# A helical minibinder against tetrachloro-p-hydroquinone reductive dehalogenase

The starting design was a 78-residue minibinder that laid two helices against the GST N-terminal domain of tetrachloro-p-hydroquinone reductive dehalogenase from Sphingobium chlorophenolicum.

Target sequence: PEVSLYNYTMSICSMKTRLAMEEFGVDYDDKQVDIGFALENFEPDYVRLNEKAVVPTLVVGDRVVTNSYNIVLEAAKLGKVGI

Starting binder sequence: MSEEEAAFELARSRRKSRDLERQFRIEHRFLKELARESPRLRRAAEREAPRLEKAFRHTSALLGRKIERLERQIEELQ

In silico complex, binder last:
Amino acid sequence: PEVSLYNYTMSICSMKTRLAMEEFGVDYDDKQVDIGFALENFEPDYVRLNEKAVVPTLVVGDRVVTNSYNIVLEAAKLGKVGI
Amino acid sequence: MSEEEAAFELARSRRKSRDLERQFRIEHRFLKELARESPRLRRAAEREAPRLEKAFRHTSALLGRKIERLERQIEELQ
Repeated sequence: PEVSLYNYTMSICSMKTRLAMEEFGVDYDDKQVDIGFALENFEPDYVRLNEKAVVPTLVVGDRVVTNSYNIVLEAAKLGKVGI
Repeated sequence: MSEEEAAFELARSRRKSRDLERQFRIEHRFLKELARESPRLRRAAEREAPRLEKAFRHTSALLGRKIERLERQIEELQ
């Protein structure tokens, strides 16, 4: 399935999830959400994806995983399967 | 935009700029600590550091231009 990570470069939680995805060898689409200036996290389409309007959010096919801790766990699972 | 509205937005933009600097320092320190843990984590930190620095410079520039614009608007309203 398609794997997308909605994240922002200047977000510590995002950075941790990007590092986890890379370490587990998970190929993903890096979808930048500017929470620093443009405030894209408050756009309706993003809020529908993550009701707390925060990053990161991981999307795996039809599944949405919010919370950076759970995203790291998911990355580990995806790396195990997708290797 | 009224002077009061511009002053409010200027204060907010200045706070955002200070918060951005703090976030940069936090993330930069985190990468330095990662680099000490192992050669593998050092390589990961070295890949992330330029992304962090570029994002900081870019966003700082945008906030700086906005702050300058608001300062001029307030000056012109006086």

Both helices converged on target Met10, a loop residue surrounded by binder Leu20, Phe24, Leu52, Ala55 and Phe56. On the binder's first helix, Glu27, Phe30 and Leu31 met the target helix carrying Ile12 and Met15. The second helix began opposite a charged patch formed by target Arg18, Glu22, Glu23 and Asp30, and farther along it brought Leu62 and Leu63 against target Phe37, in another loop.

All structures and outcomes here were computed, not measured in an assay. Each variant was made from, and compared with, the best design so far, called the parent.

## The Phe37 loop and the central interface

The first variant carried L62I and was expected to be a weaker binder. Leu62 had rested against target Phe37, but with isoleucine the complex could not be modelled reliably. Isoleucine branches next to the backbone, which may have suited this helical position less well. The starting design remained the parent.

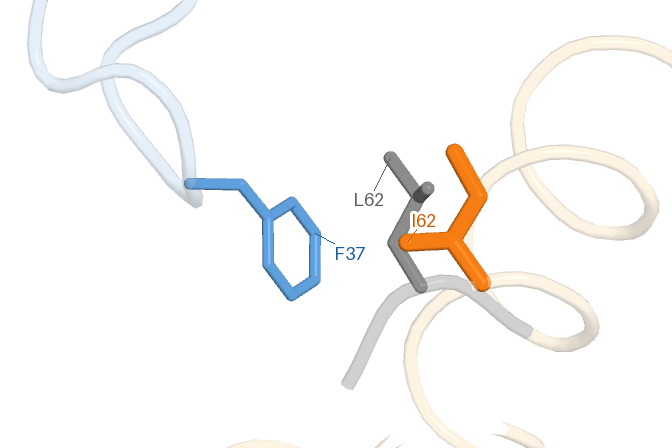
L62I beside target Phe37, with the old side chain in gray, the new one in orange and the target in blue. In every panel, a dashed line is a polar contact in that particular model; some don't hold up in repeat predictions, and the text doesn't count them.

Together, E27T, E48Q and L62R were expected to help. Glu27 had hydrogen-bonded to the backbone of target Ser11 and Ile12; the shorter Thr27 bonded to that of Met10 and still touched Met15. Glu48 had formed a salt bridge with target Arg18 while lying near the like-charged Glu22. Neutral Gln48 hydrogen-bonded to both and met target Met15, plausibly relieving repulsion. Arg62 kept the contact with target Phe37.

Elsewhere, binder Phe30 and Leu41 reached target Leu19 and Glu23, respectively, while binder Thr59 lost its hydrogen bond to target Tyr8. No substitution could be credited alone, and all three were carried forward.

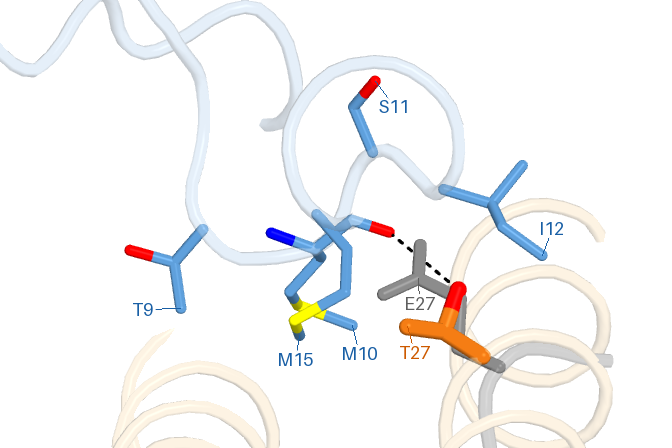
E27T with target Thr9, Met10, Ser11, Ile12 and Met15.

The Q23M variant was expected to be a stronger binder. Gln23 had only grazed target Met10, whereas methionine lay against Tyr8, Met10 and Ser11. Binder Thr27 also gained a hydrogen bond to the backbone of target Ile12. A flexible, nonpolar side chain probably covered this loop better than an amide could. This variant became the parent.

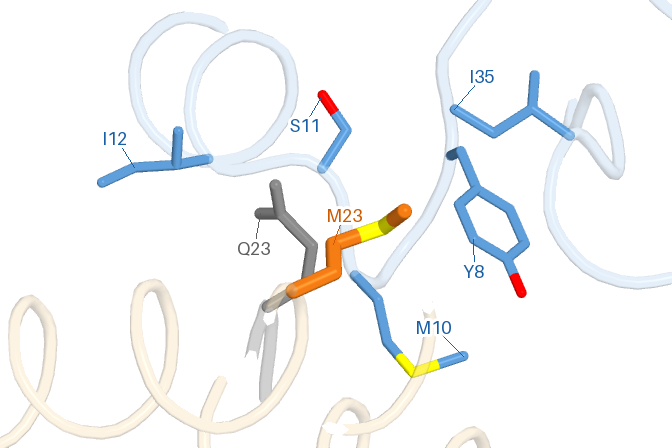
Q23M with target Tyr8, Met10, Ser11, Ile12 and Ile35.

Combining Q48Y, A55F and T59F was expected to hurt severely, and the variant was dropped. In the parent, Gln48 engaged target Met15 and Arg18, Ala55 sat against target Thr9, and Thr59 skimmed the target loops. The variant had no dependable placement. Three added rings may have crowded the second helix's binding face, though their effects could not be separated.

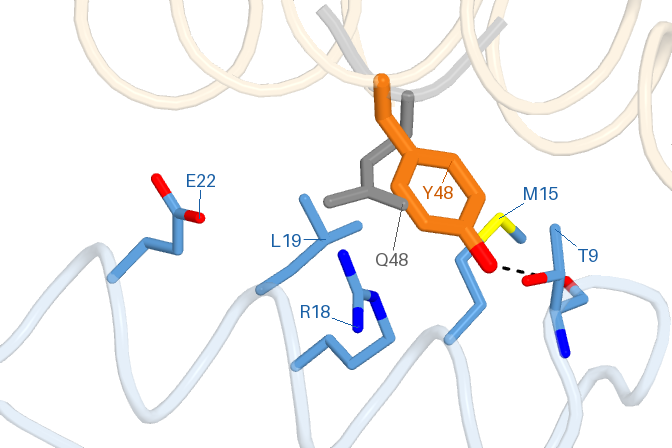
Q48Y with target Thr9, Met15, Arg18, Leu19 and Glu22.

## The rim and the surroundings of Met10

R12W was expected to make little difference and was not kept. Arginine and tryptophan alike made only glancing contact with target Leu39, suggesting that this position lay too far out on the rim for a large ring to add useful packing.

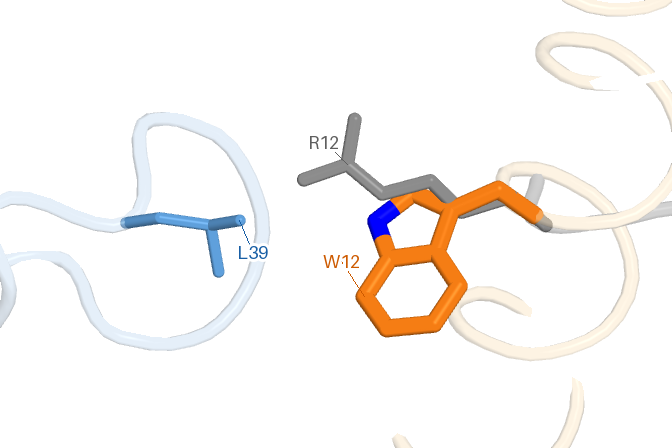
R12W beside target Leu39.

With L52Y, the design was expected to be a much weaker binder. Leu52 had nestled against target Thr9 and Met10, and the tyrosine variant yielded no trustworthy arrangement of the two proteins. The space probably could not accommodate a rigid ring with a polar tip. Leucine stayed.

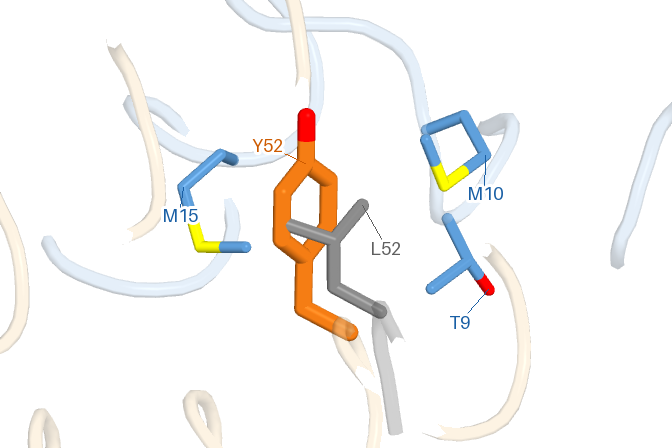
L52Y with target Thr9, Met10 and Met15.

L20H left predicted binding about the same. Histidine touched target Met10, as leucine had. Binder Met23, Ile26 and Gln48 picked up target Ile35, Ile12 and Leu19, respectively, while binder Leu41 lost target Glu23. Position 20 appeared to tolerate a more polar residue, but the parent was retained.

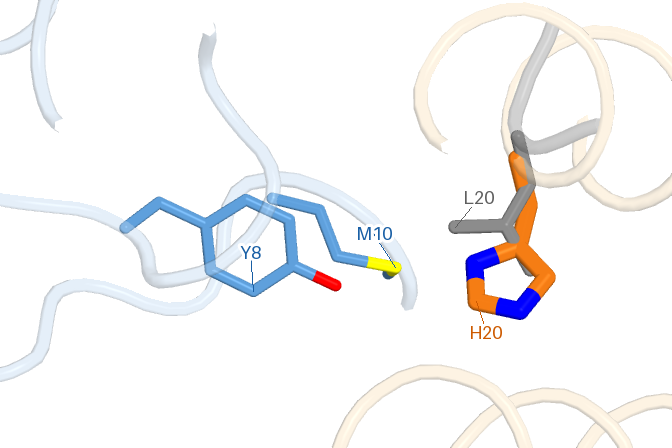
L20H with target Tyr8 and Met10.

A variant bearing F30M, L52A and R62L was expected to be a far weaker binder and was discarded. Its contacts could not be assigned with confidence. It gave up the ring that had spanned target Ile12, Met15, Lys16 and Leu19, shortened a side chain beside target Met10, and restored leucine opposite target Phe37. Lost nonpolar packing was a plausible cause, but no single substitution could be blamed.

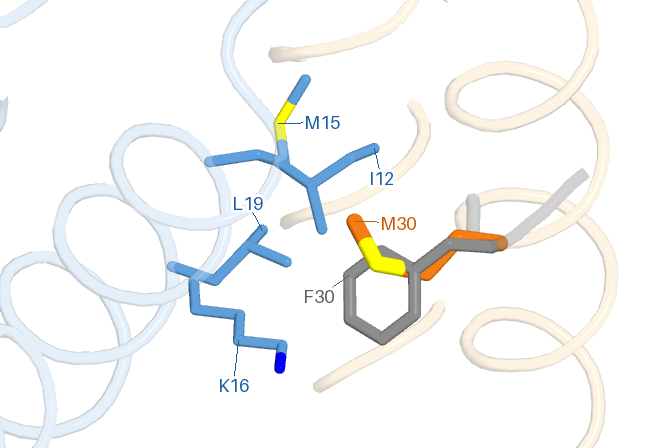
F30M with target Ile12, Met15, Lys16 and Leu19.

## The target loop from Asp34 to Leu39

D19R was expected to help. Asp19 had made no persistent contact, whereas the longer arginine hydrogen-bonded to the backbone of target Ile35. Arginine can donate a hydrogen bond to a backbone carbonyl, as aspartate ordinarily cannot, and this may have anchored the edge of the interface. Binder Ile26 also gained target Ile12, while binder Met23 lost target Ser11. Arg19 was carried forward.

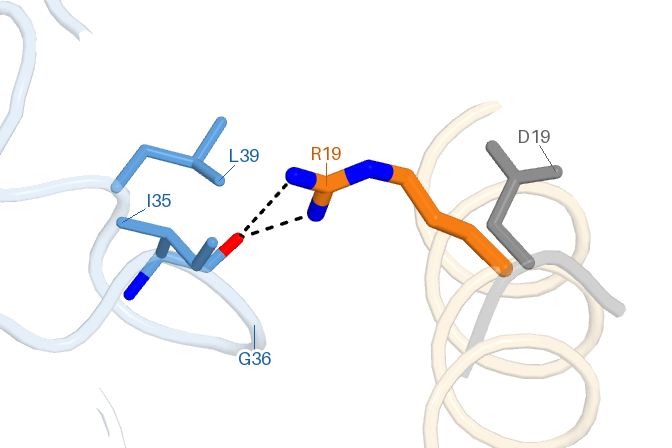
D19R with target Ile35, Gly36 and Leu39.

The R62V substitution was expected to hurt, so arginine remained. Valine still touched target Phe37; elsewhere, binder Leu31 gained target Leu19 and binder Arg51 lost target Thr9. These contacts did not clearly explain the result. Taken with L62I, it suggested that position 62 disfavored side chains branched next to the backbone.

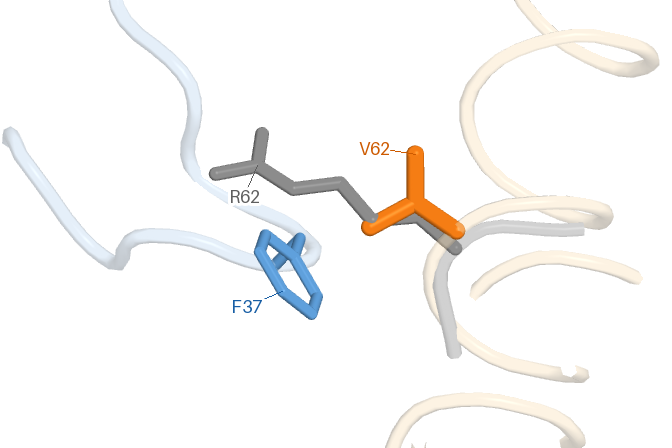
R62V beside target Phe37.

## Met10 and its flanking surfaces

No appreciable change in binding was expected from L52M, and it was not adopted. Methionine preserved leucine's contact with target Met10, which binder Phe24 now also touched. Unlike tyrosine, methionine is flexible and close to leucine in size, which probably let it fit the same space.

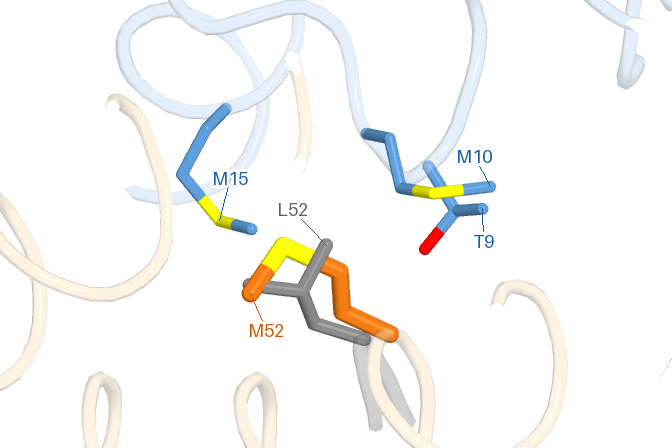
L52M with target Thr9, Met10 and Met15.

Pairing L20F with F56Q was expected to give a much weaker binder. Phe20 reached beyond target Met10 to Tyr8, Gly36 and Phe37, but Gln56 only brushed the Met10 side chain that Phe56 had covered. Although binder Thr59 gained target Met10, binder Lys16 and Arg19 lost their hydrogen bonds to the target backbone, and Lys16 also left target Leu39. The new ring may have disturbed that loop, or the old ring may have been important to the core. Neither substitution was kept.

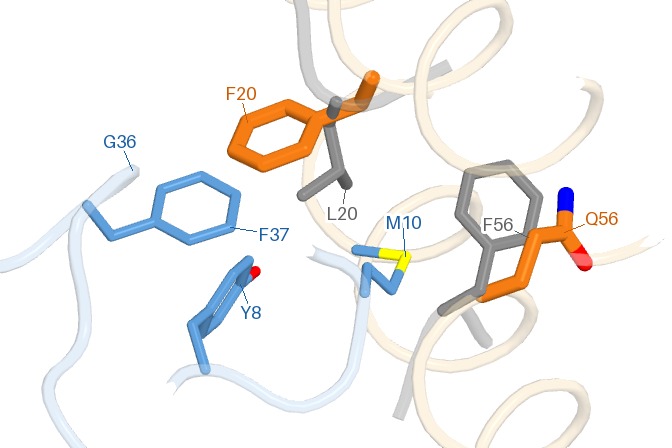
L20F and F56Q with target Tyr8, Met10, Gly36 and Phe37.

K16L, F30S and R51E, made together, were expected to hurt. Binder Leu16 still touched target Leu39 but lacked lysine's hydrogen bond to the Phe37 backbone. Ser30 retained only target Met15 from the broad patch under Phe30. Glu51 removed a like-charge approach to target Arg18, but also the salt bridge to target Asp30 and most contact with Thr9. Any of these losses could have contributed, and the parent stood.

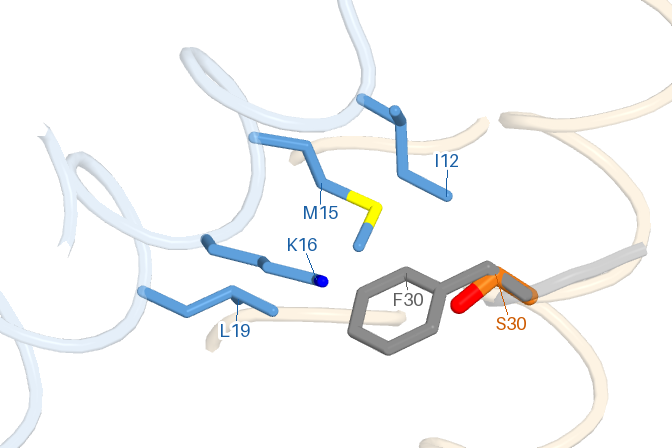
F30S with target Ile12, Met15, Lys16 and Leu19.

The variant with L20T and L63F was expected to be a stronger binder and became the parent. Thr20 stayed against target Met10, and Phe63 against target Phe37. Binder Lys16 gained packing with target Phe37, binder Thr59 met target Met10, and binder Arg62 formed a salt bridge with target Asp34. Contact between aromatic rings, or the smaller residue at position 20, may have seated the loop better; neither substitution was tested alone.

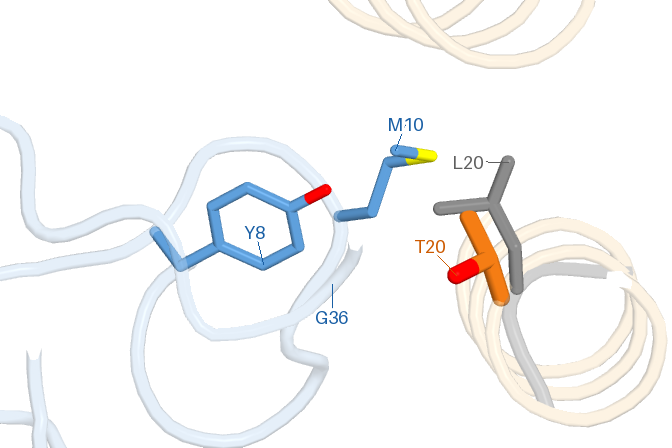
L20T with target Tyr8, Met10 and Gly36.

## The charged patch and the target helix

R51K was expected to be roughly neutral. Lysine remained near the like-charged target Arg18 and lost arginine's contacts with target Thr9 and Asp30. Meanwhile, binder Leu31, Ala44 and Gln48 gained packing against target Leu19, Glu22 and Arg18, respectively, perhaps compensating. The salt bridge appeared dispensable, although Arg51 was retained.

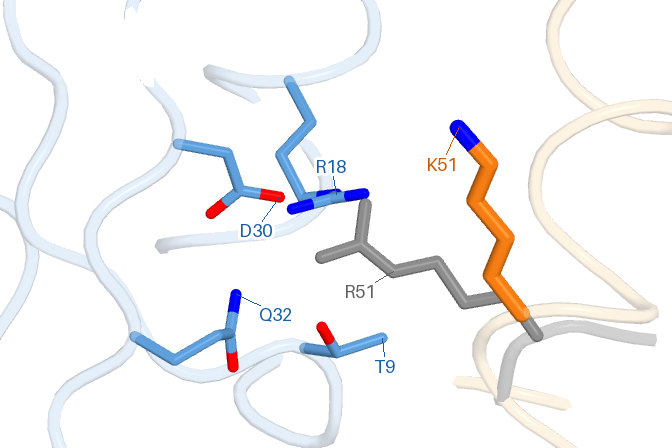
R51K with target Thr9, Arg18, Asp30 and Gln32.

With L34V, predicted binding was essentially unchanged. Valine settled against target Leu19, which leucine had scarcely reached, and binder Leu31 and Ala44 gained target Leu19 and Glu22, respectively. The added contacts brought no evident advantage, and the substitution was not carried forward.

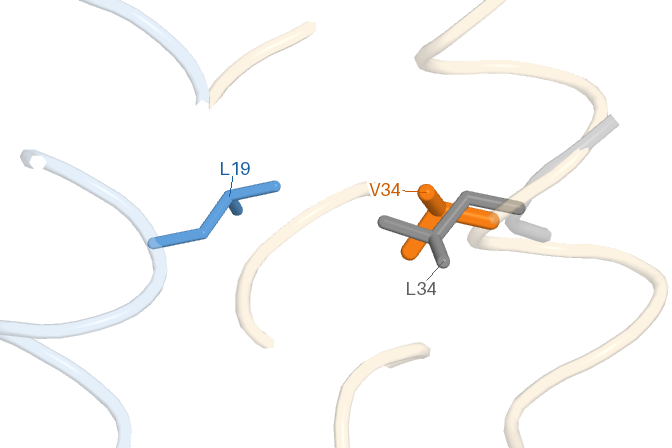
L34V beside target Leu19.

## The interface as a whole

The best design was the parent established by L20T and L63F, which also carried D19R, Q23M, E27T, E48Q and L62R. It was expected to be a far stronger binder than the starting design, and its interface was modelled with confidence.

Final binder sequence: MSEEEAAFELARSRRKSRRTERMFRITHRFLKELARESPRLRRAAERQAPRLEKAFRHTSARFGRKIERLERQIEELQ

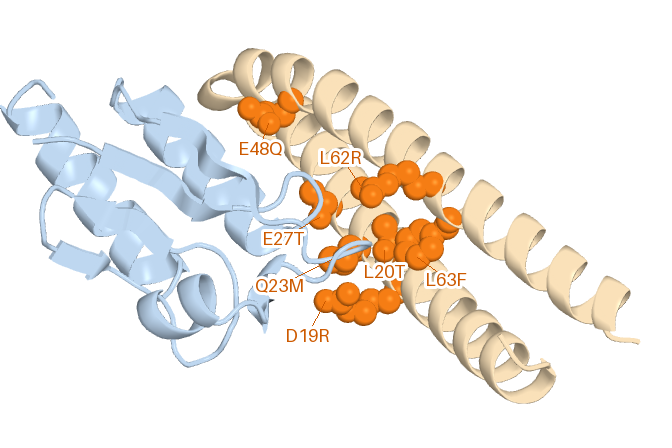
The final complex, with the target in pale blue, the binder in pale orange and side chains that differ from the start as orange spheres.

The predictions favored a fitted, largely nonpolar enclosure for target Met10: methionine at binder position 23, leucine or methionine at 52, and phenylalanine at 56, with threonine accepted at 20. Binder Phe30 covered the neighboring target helix. The evidence for both phenylalanines came from their contacts and from combined substitutions.

Around this core, the favored designs hydrogen-bonded to the target backbone through binder Lys16, Arg19 and Thr27, and placed neutral Gln48 by the opposite charges of target Arg18 and Glu22. Binder Arg62 and Phe63 offered a long side chain and an aromatic ring to target Phe37. Among the retained substitutions, only Q23M and D19R had a predicted benefit established in isolation.

The predictions disfavored tyrosine at binder position 52 and isoleucine or valine at 62. They also argued against adding several rings at once along the middle of the second helix, and against combinations that sacrificed core packing or hydrogen bonds to the target backbone, even when new contacts appeared elsewhere.